The target is the head-to-tail stopper.

Target sequence: MAKRGVVTDYAGNELHPGDLVAYSARQGNRVRMADAVVLEATAKQAQVEGVGAVLVPVLKVQPTGVESGFVKRKTAAAQWITTEHVRLVTPGFVDVTPENPEVVG

Starting nanobody, numbered sequentially rather than by an antibody scheme: QVQLQESGGGLVQPGGSLRLSCAASGFTFENYSMNWVRQAPGEGREWVSSITQDGGDTYYADSVKGRFTIARDNVKNTLYLLMDSLKSDDTAVYYCARFDTEGSSIDNLKMSWGQGTQVTVSS

Here is the predicted structure of the unmutated complex.
């Protein structure tokens, strides 16, 4: 039986495509909180200091442009983040309706 | 403070088995994916296996796939590594590890780990 893990935020809330999350983003010597929509949860190969290549549980997210801090930044492109400093804000924030009408036959 | 204590290592013959344990404290264990990392004599550390927060997905380095099984018990805050069909190449200090990132970026990932437990596979 194939088994799929459930990606959670640090409080144990399950995370799914379409959820709004807040995550930590580093900006210089500061940490900002930023909002993003979850696009995908999976594992990716990443380089880890002193270890090398590791398969890491990650989220692909689309930042919304809402973030903490006094200086606004441009909306960032979709990016991959780790799950350990993420908090669910709104389940089902975006209705992720499939618009991919697969190959017909 | 993150504390990880590995145990269960020892001397085994090739083809043997061992079960490693890691007691975790100082953080909410169930909210973190967990990892095993090993270091053979004179070499750098090498990732071995990972498990997601609820234990639903597991990942293995090619060198151990099919022989090692990672598991976790979130009630006991314990991580396990069941090692079967051990080879001399598996001789190493094994570390239980958690990511220790300063943010959510997958760049500059770091880990915290314990003192390790020695596994020696000797013919």
């Amino acid at each position: 039986m194939a088994k799929r893990g459930v990606v959670t935020d640090y409080a144990g809330n399950e995370l799914h495509p379409g959820d709004l999350v807040a995550y930590s983003a580093r900006q210089g010597n500061r940490v900002r909180m930023a909002d993003a929509v979850v696009l995908e949860a999976t594992a990716k190969q990443a380089q880890v200091e002193g270890v090398g290549a590791v398969l890491v549980p990650v989220l692909k997210v689309q930042p919304t442009g809402v973030e903490s801090g006094f200086v606004k930044r441009k909306t960032a492109a979709a990016q991959w983040i780790t799950t350990e400093h993420v908090r669910l804000v709104t389940p089902g924030f975006v209705d992720v309706t499939p618009e991919n009408p697969e190959v017909v036959g | 403070q993150v504390q990880l204590q590995e145990s269960g290592g020892g001397l085994v013959q090739p083809g043997g088995s061992l079960r490693l344990s890691c007691a975790a404290s100082g953080f909410t264990f169930e909210n973190y994916s967990m990892n095993w990392v090993r270091q053979a004599p004179g070499e750098g550390r090498e990732w071995v296996s990972s498990i997601t927060q609820d234990g639903g997905d597991t990942y293995y380095a090619d060198s151990v796939k099919g022989r090692f099984t990672i598991a976790r018990d979130n009630v006991k805050n314990t991580l396990y590594l069941l090692m079967d069909s051990l080879k001399s190449d598996d001789t190493a200090v094994y570390y239980c590890a958690r990511f220790d990132t300063e943010g959510s970026s997958i760049d500059n990932l770091k880990m915290s780990w314990g003192q390790g437990t020695q596994v020696t596979v000797s013919s």

All structures and binding outcomes described here are computed, and none is an experimental measurement.

Round 1 tests Y32F/M111D against the starting nanobody, which serves as the reference until a variant outranks it. Y32 in CDR1 rests against target E84, and M111 in CDR3 lies on target V48 and V54. The variant ranks lower and is set aside. It has no reliably modelled complex, so the cause is uncertain, but a carboxylate beside two valines is a plausible liability.

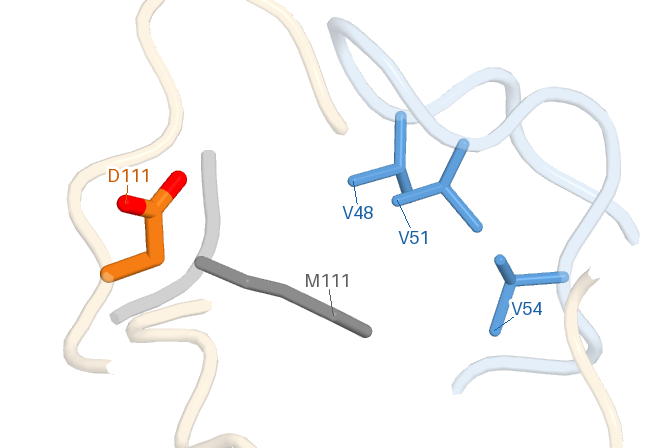
M111D near target V48, V51 and V54, overlaid on the reference pose, with the old side chain gray, the new one orange and target residues blue. Here and below, any dashes link polar atoms that lie close in one sampled model; the description keeps to bonds found in a majority of the models.

Round 2 combines D54E/S104M. D54 in CDR2 makes no lasting contact, whereas S104 in CDR3 sits against target Y23 and I81 and hydrogen bonds with S24, T82 and H85. The pair is predicted to weaken binding. No dependable pose emerges, though methionine may be too large for a site where the two backbones run so close.

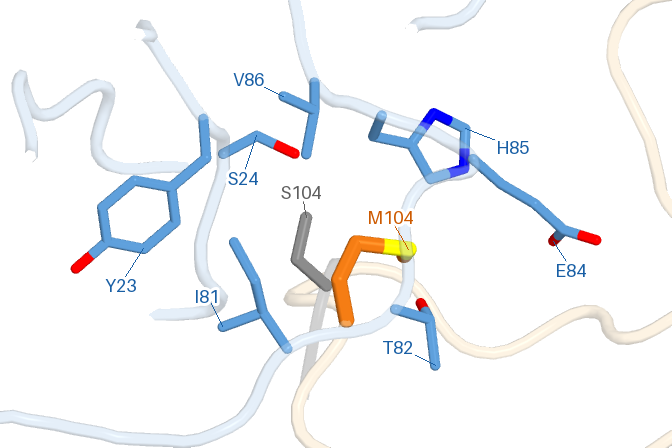
S104M among target Y23, S24, I81, T82 and H85.

In round 3, N31D/D57N alters two residues that hydrogen bond to the target backbone: N31 in CDR1 at Y10, and D57 in CDR2 at G5, beside R4. This variant ranks lower. Its placement on the target is uncertain. Both substitutions roughly preserve shape, which suggests that charge or hydrogen bonding matters at one site or both.

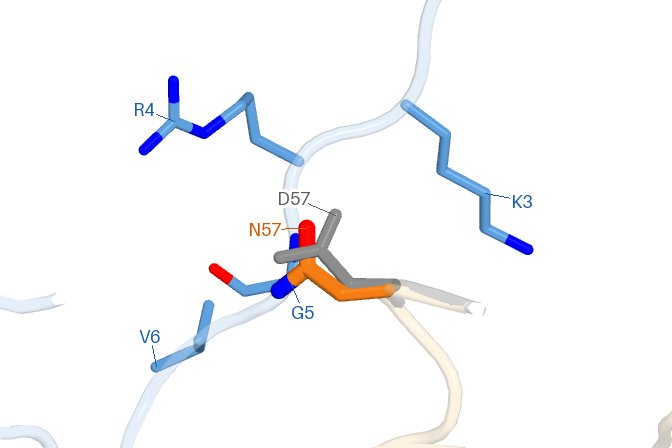
D57N beside target K3, R4, G5 and V6, overlaid on the reference pose.

Round 4 makes two CDR3 substitutions, T101N/M111I. T101 hydrogen bonds to target H85, and M111 covers target V48 and V54. Weaker binding is predicted, with no trustworthy pose to inspect. Asparagine may miss the geometry that suits H85, or branched isoleucine may fit the valines less well than flexible methionine does.

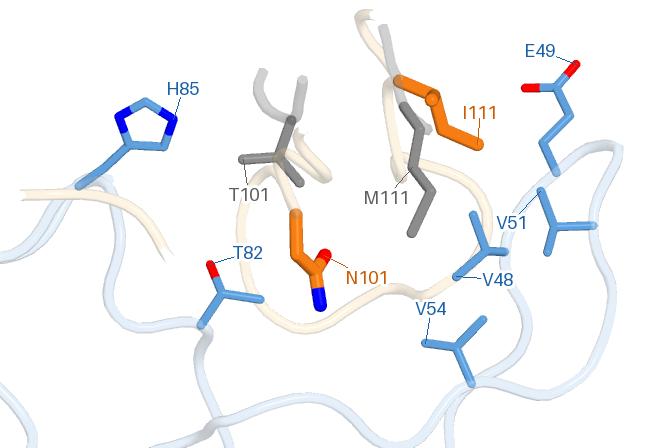
T101N/M111I with target V48, V54 and H85, overlaid on the reference pose.

Round 5 tests Y59M, at a CDR2 position that leans on target A43 and L55. The ranking is essentially unchanged, and Y59 stays. Methionine keeps both contacts and also reaches target P57, so nonpolar bulk seems sufficient here, with or without a ring.

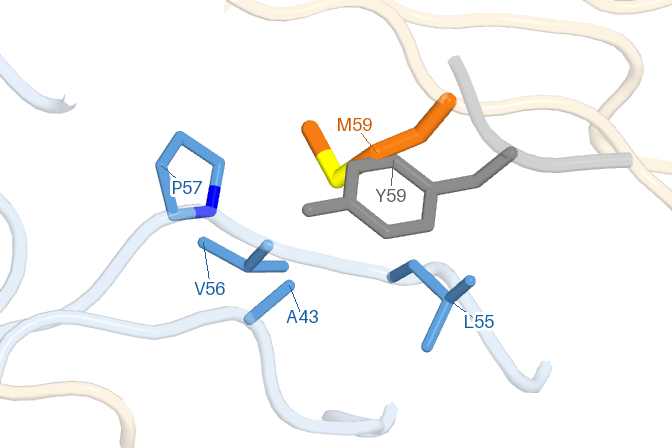
Y59M next to target A43, L55 and P57.

Round 6 puts two charges into CDR3 with F99R/T101E. F99 lies against target V48, V56 and E84, while T101 bonds to target H85. The variant ranks below the reference and cannot be placed with confidence. Arginine may be ill suited to the valines, and glutamate may be repelled by target E84, but the two effects cannot be separated.

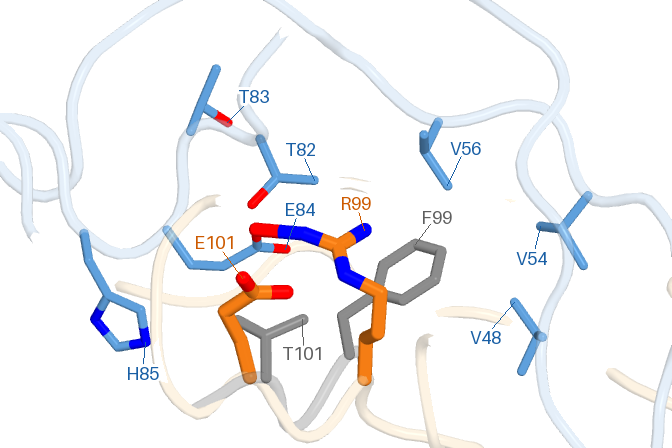
F99R/T101E with target V48, V56, E84 and H85.

In round 7, E102D shortens a CDR3 side chain that forms a salt bridge with target R26. The substitution is predicted to strengthen binding, and the variant becomes the reference. D102 keeps the salt bridge and now also nestles against R26, while binder F99 loses touch with target E84. The shorter acid probably holds the same charge pair more compactly, with less flexibility to give up.

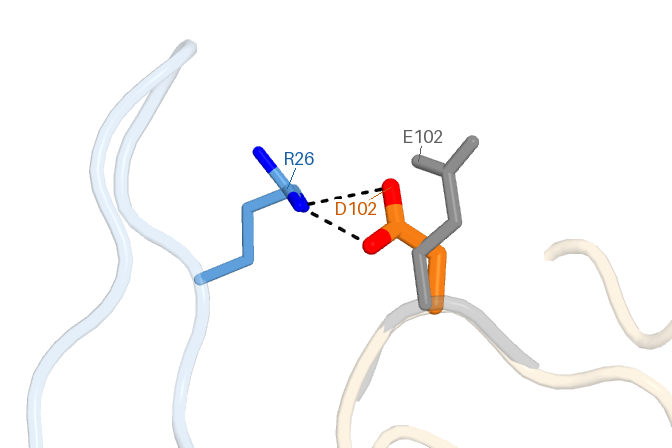
E102D beside target R26.

Round 8 enlarges two serines with S33R/S104L. S33 in CDR1 touches target P57 and hydrogen bonds to E84, and S104 pairs its backbone with target S24 and T82. The variant ranks far lower. No credible pose is available, but leucine could crowd the backbone pairing, as suspected for methionine, and arginine could add crowding of its own.

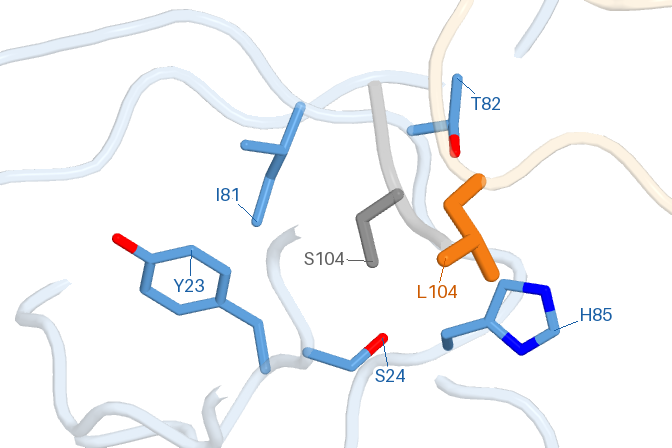
S104L among target Y23, S24, I81, T82 and H85.

Round 9 tries S33G/I106R, removing the hydroxyl that bonds to target E84 and replacing a CDR3 isoleucine that rests on target W80 and I81. This is predicted to weaken binding greatly, and the complex is again poorly defined. A charge on that nonpolar surface is a likely cost, although glycine may also loosen CDR1.

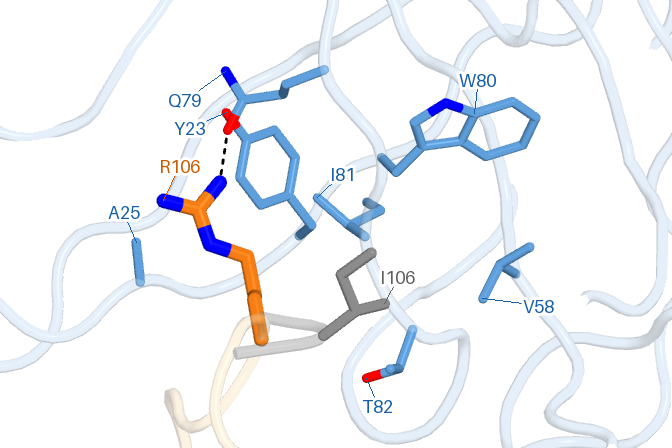
I106R near target W80, I81 and T82.

Round 10 pairs S33L/D57T. In the reference, S33 meets target P57 and E84, while D57 touches target K3 and bonds to the backbone of G5. The variant ranks about level and is not kept. L33 contacts P57 without bonding to E84, and T57 only grazes target K3 and V6. Binder Y59 and I106 gain contacts as N31, F99 and L109 lose some, so the changes may simply cancel.

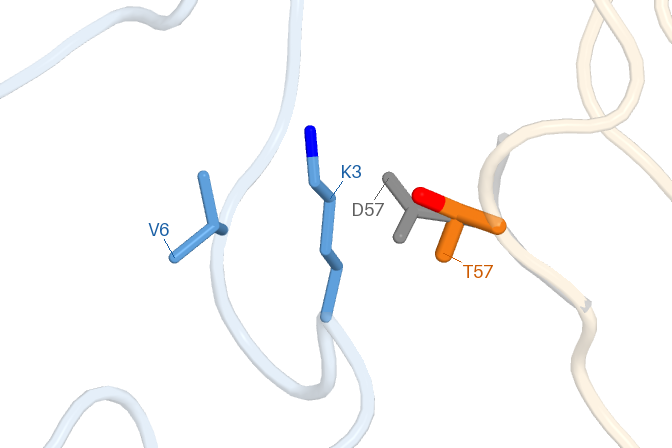
D57T near target K3 and V6, with the reference binder overlaid on the new pose.

Round 11 introduces Y32R/G103T. Y32 lies against target E84, and G103 in CDR3 just brushes target S24, T82 and H85. The pair ranks higher, and both substitutions join E102D in the reference. R32 adds a salt bridge to E84, while T103 settles against target R26 and V31. Binder S104 also picks up target Y23, and S33 draws away from target P57. Either the charge pairing or the newly filled space could explain the gain.

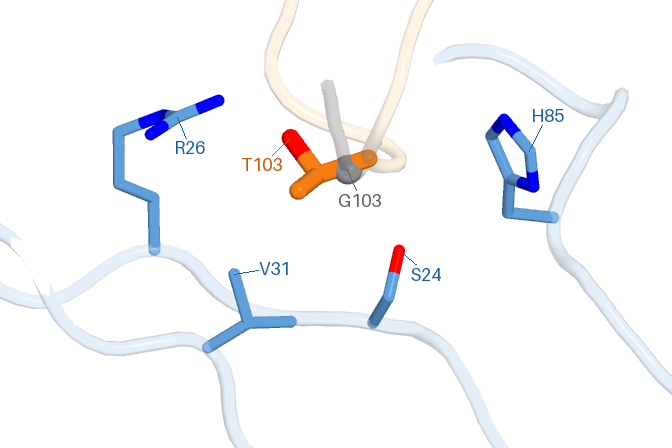
G103T with target S24, R26, V31 and H85.

Round 12 adds two rings through S50Y/T103Y. S50 in CDR2 scarcely reaches target V54 and L55, and T103 contacts target R26 and V31. Predicted binding hardly moves, so the reference stands. Y50 meets target L55 and P57, Y103 keeps the threonine's partners, and binder R98 gains a salt bridge to target E84. These additions may be offset by binder Y59 leaving target A43 and S104 losing a hydrogen bond to target T82.

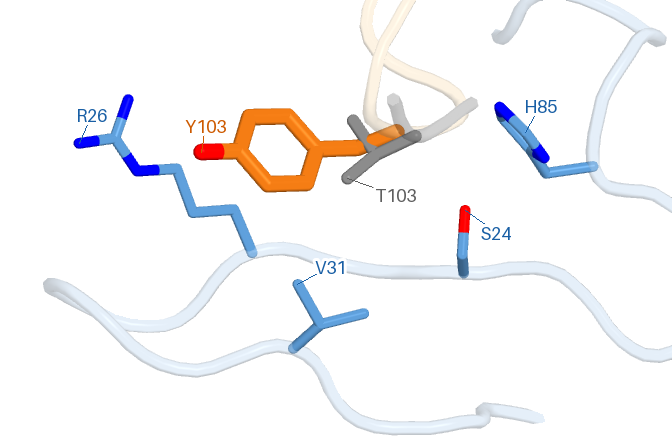
T103Y with target S24, R26, V31 and H85.

In round 13, S50A removes the hydroxyl from that same serine at the edge of target V54 and L55. The rank is much the same, and S50 is retained. Alanine has no persistent contact, suggesting that a small residue here contributes little.

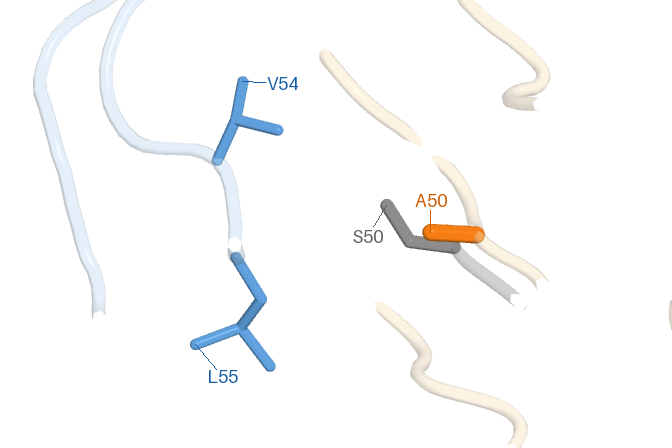
S50A near target V54 and L55.

Round 14 tests D57N/S104G. D57 has no stable partner in the current reference, while S104 fits against target Y23 and I81 and bonds with S24, T82 and H85. The combination is predicted to weaken binding. N57 gains a hydrogen bond to the backbone of target V6, but G104 holds only T82, and binder F99, T101 and T103 each lose a contact. The likeliest reading is that serine helps organize CDR3 in a way glycine cannot, although the substitution is not tested alone.

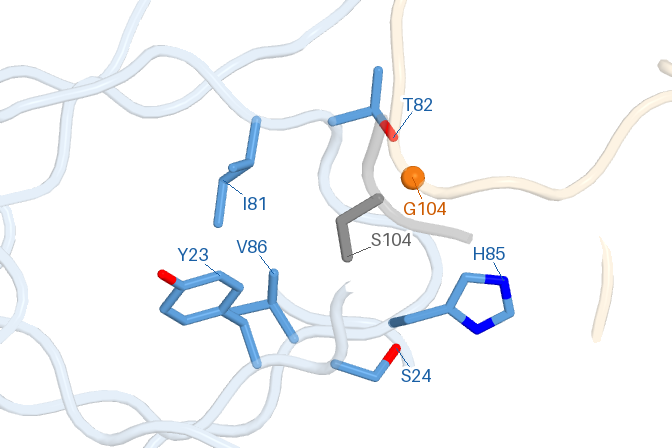
S104G among target Y23, S24, I81, T82 and H85.

Round 15 returns to S33L/D57T, now alongside R32 and T103. Here S33 only skims target P57, and D57 remains without a steady partner. The variant ranks higher and becomes the reference. L33 lies against target P57 and E84, with its backbone hydrogen bonding to E84. T57 touches target G5, and binder L109 gains target T82. The contrast with round 10 may arise because S33 no longer has a hydrogen bond to forfeit, so a neutral pair can be worth retesting once its neighbours change.

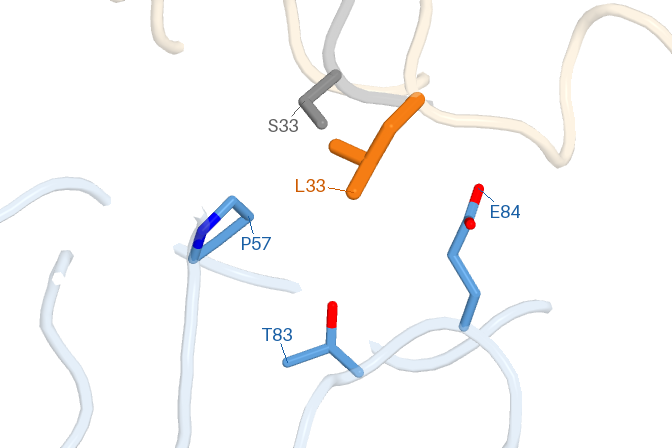
S33L beside target P57, T83 and E84.

Round 16 examines R32F/L109Q. R32 forms the salt bridge with target E84, and L109 in CDR3 contacts target V48 and T82 while pairing its backbone with E49. The result ranks lower. F32 makes only glancing contact with E84. Q109 keeps V48 and E49 and adds a backbone bond to target Q47, but loses T82. Losing the charge pair and placing a polar group in a leucine's site could both contribute.

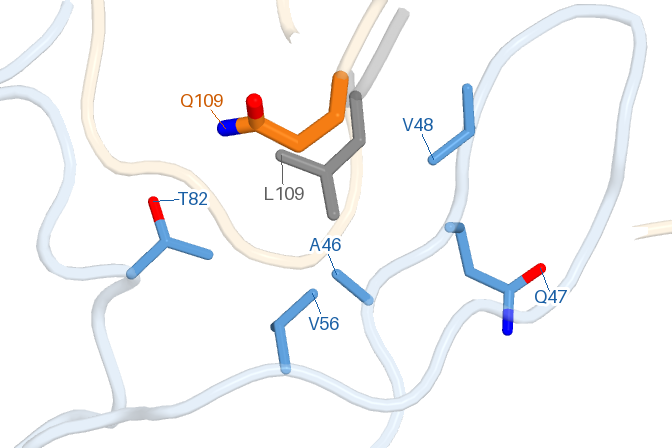
L109Q among target Q47, V48, V56 and T82.

In round 17, L109A alone trims the leucine that spans target V48 and T82. Binding is predicted to weaken sharply. A109 still touches V48 and keeps the backbone bond to target E49, but no longer reaches T82, and binder L33 loses its packing against target E84. Since the backbone bond survives, the leucine's nonpolar volume is probably what matters.

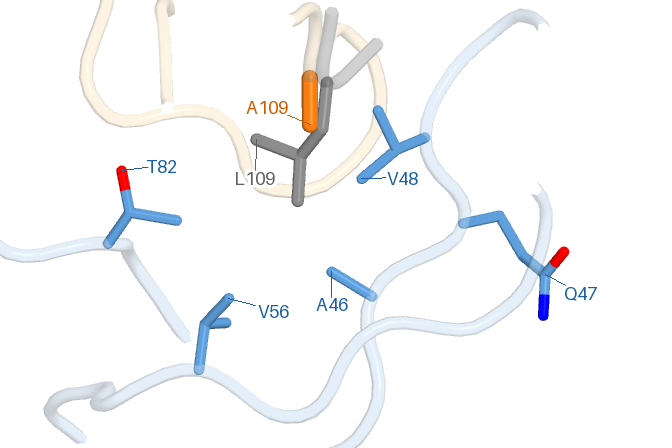
L109A among target Q47, V48, V56 and T82.

Round 18 tests L33T, where the leucine sits against target P57 and E84. The variant ranks lower, so L33 stays. Threonine preserves the backbone hydrogen bond to E84 but loses the packing on both residues, apparently because it is too short. This supports a contribution from L33 in round 15, while leaving that of T57 open.

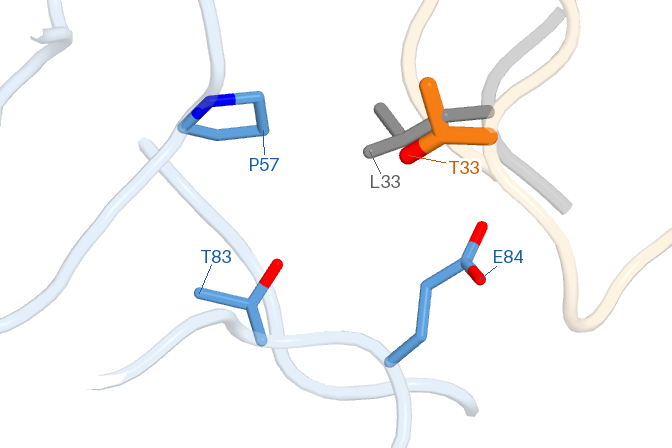
L33T beside target P57, T83 and E84.

The best design is the reference from round 15. It carries Y32R/S33L/D57T/E102D/G103T, ranks far higher than the start and has a confidently predicted interface.

Its sequence: QVQLQESGGGLVQPGGSLRLSCAASGFTFENRLMNWVRQAPGEGREWVSSITQDGGTTYYADSVKGRFTIARDNVKNTLYLLMDSLKSDDTAVYYCARFDTDTSSIDNLKMSWGQGTQVTVSS

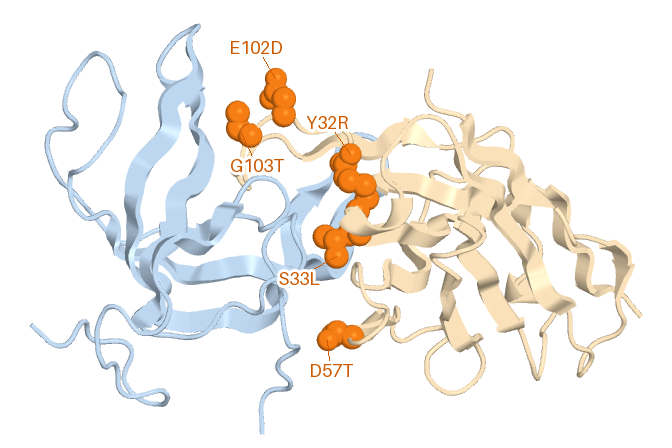
The whole final complex, with the target pale blue, the binder pale orange and side chains that differ from the start as orange spheres.

For this target, the predictions favor a CDR3 that combines backbone pairing with nonpolar packing. Binder S104 pairs with target S24 and T82, and serine appears to be the size that fits: every variant with a larger residue or glycine there ranks lower, though each carries a second substitution. Binder L109 pairs with target E49 and covers V48 and T82, and it has the clearest individual evidence for needing bulk. Around it, binder F99 and M111, with framework V37, W47 and W113, cover the hydrophobic target stretch of V48, V51, V54, L55 and V56.

Near target E84 and P57, the favored binder residues are arginine at 32 for the salt bridge and leucine at 33 for packing. Near target R26 and V31, they are aspartate at 102 and a side chain such as threonine at 103, although the D102 salt bridge is not a steady feature of the final model and T103 is never separated from R32. Binder T101 is worth keeping beside target H85. Positions 50 and 59 appear tolerant, and extra contacts there bring no predicted gain.

The predictions argue against shrinking binder L109 or L33 and against resizing S104. Less certainly, because the evidence comes from paired substitutions without reliable poses, they also disfavor charged residues in place of F99, I106 or M111.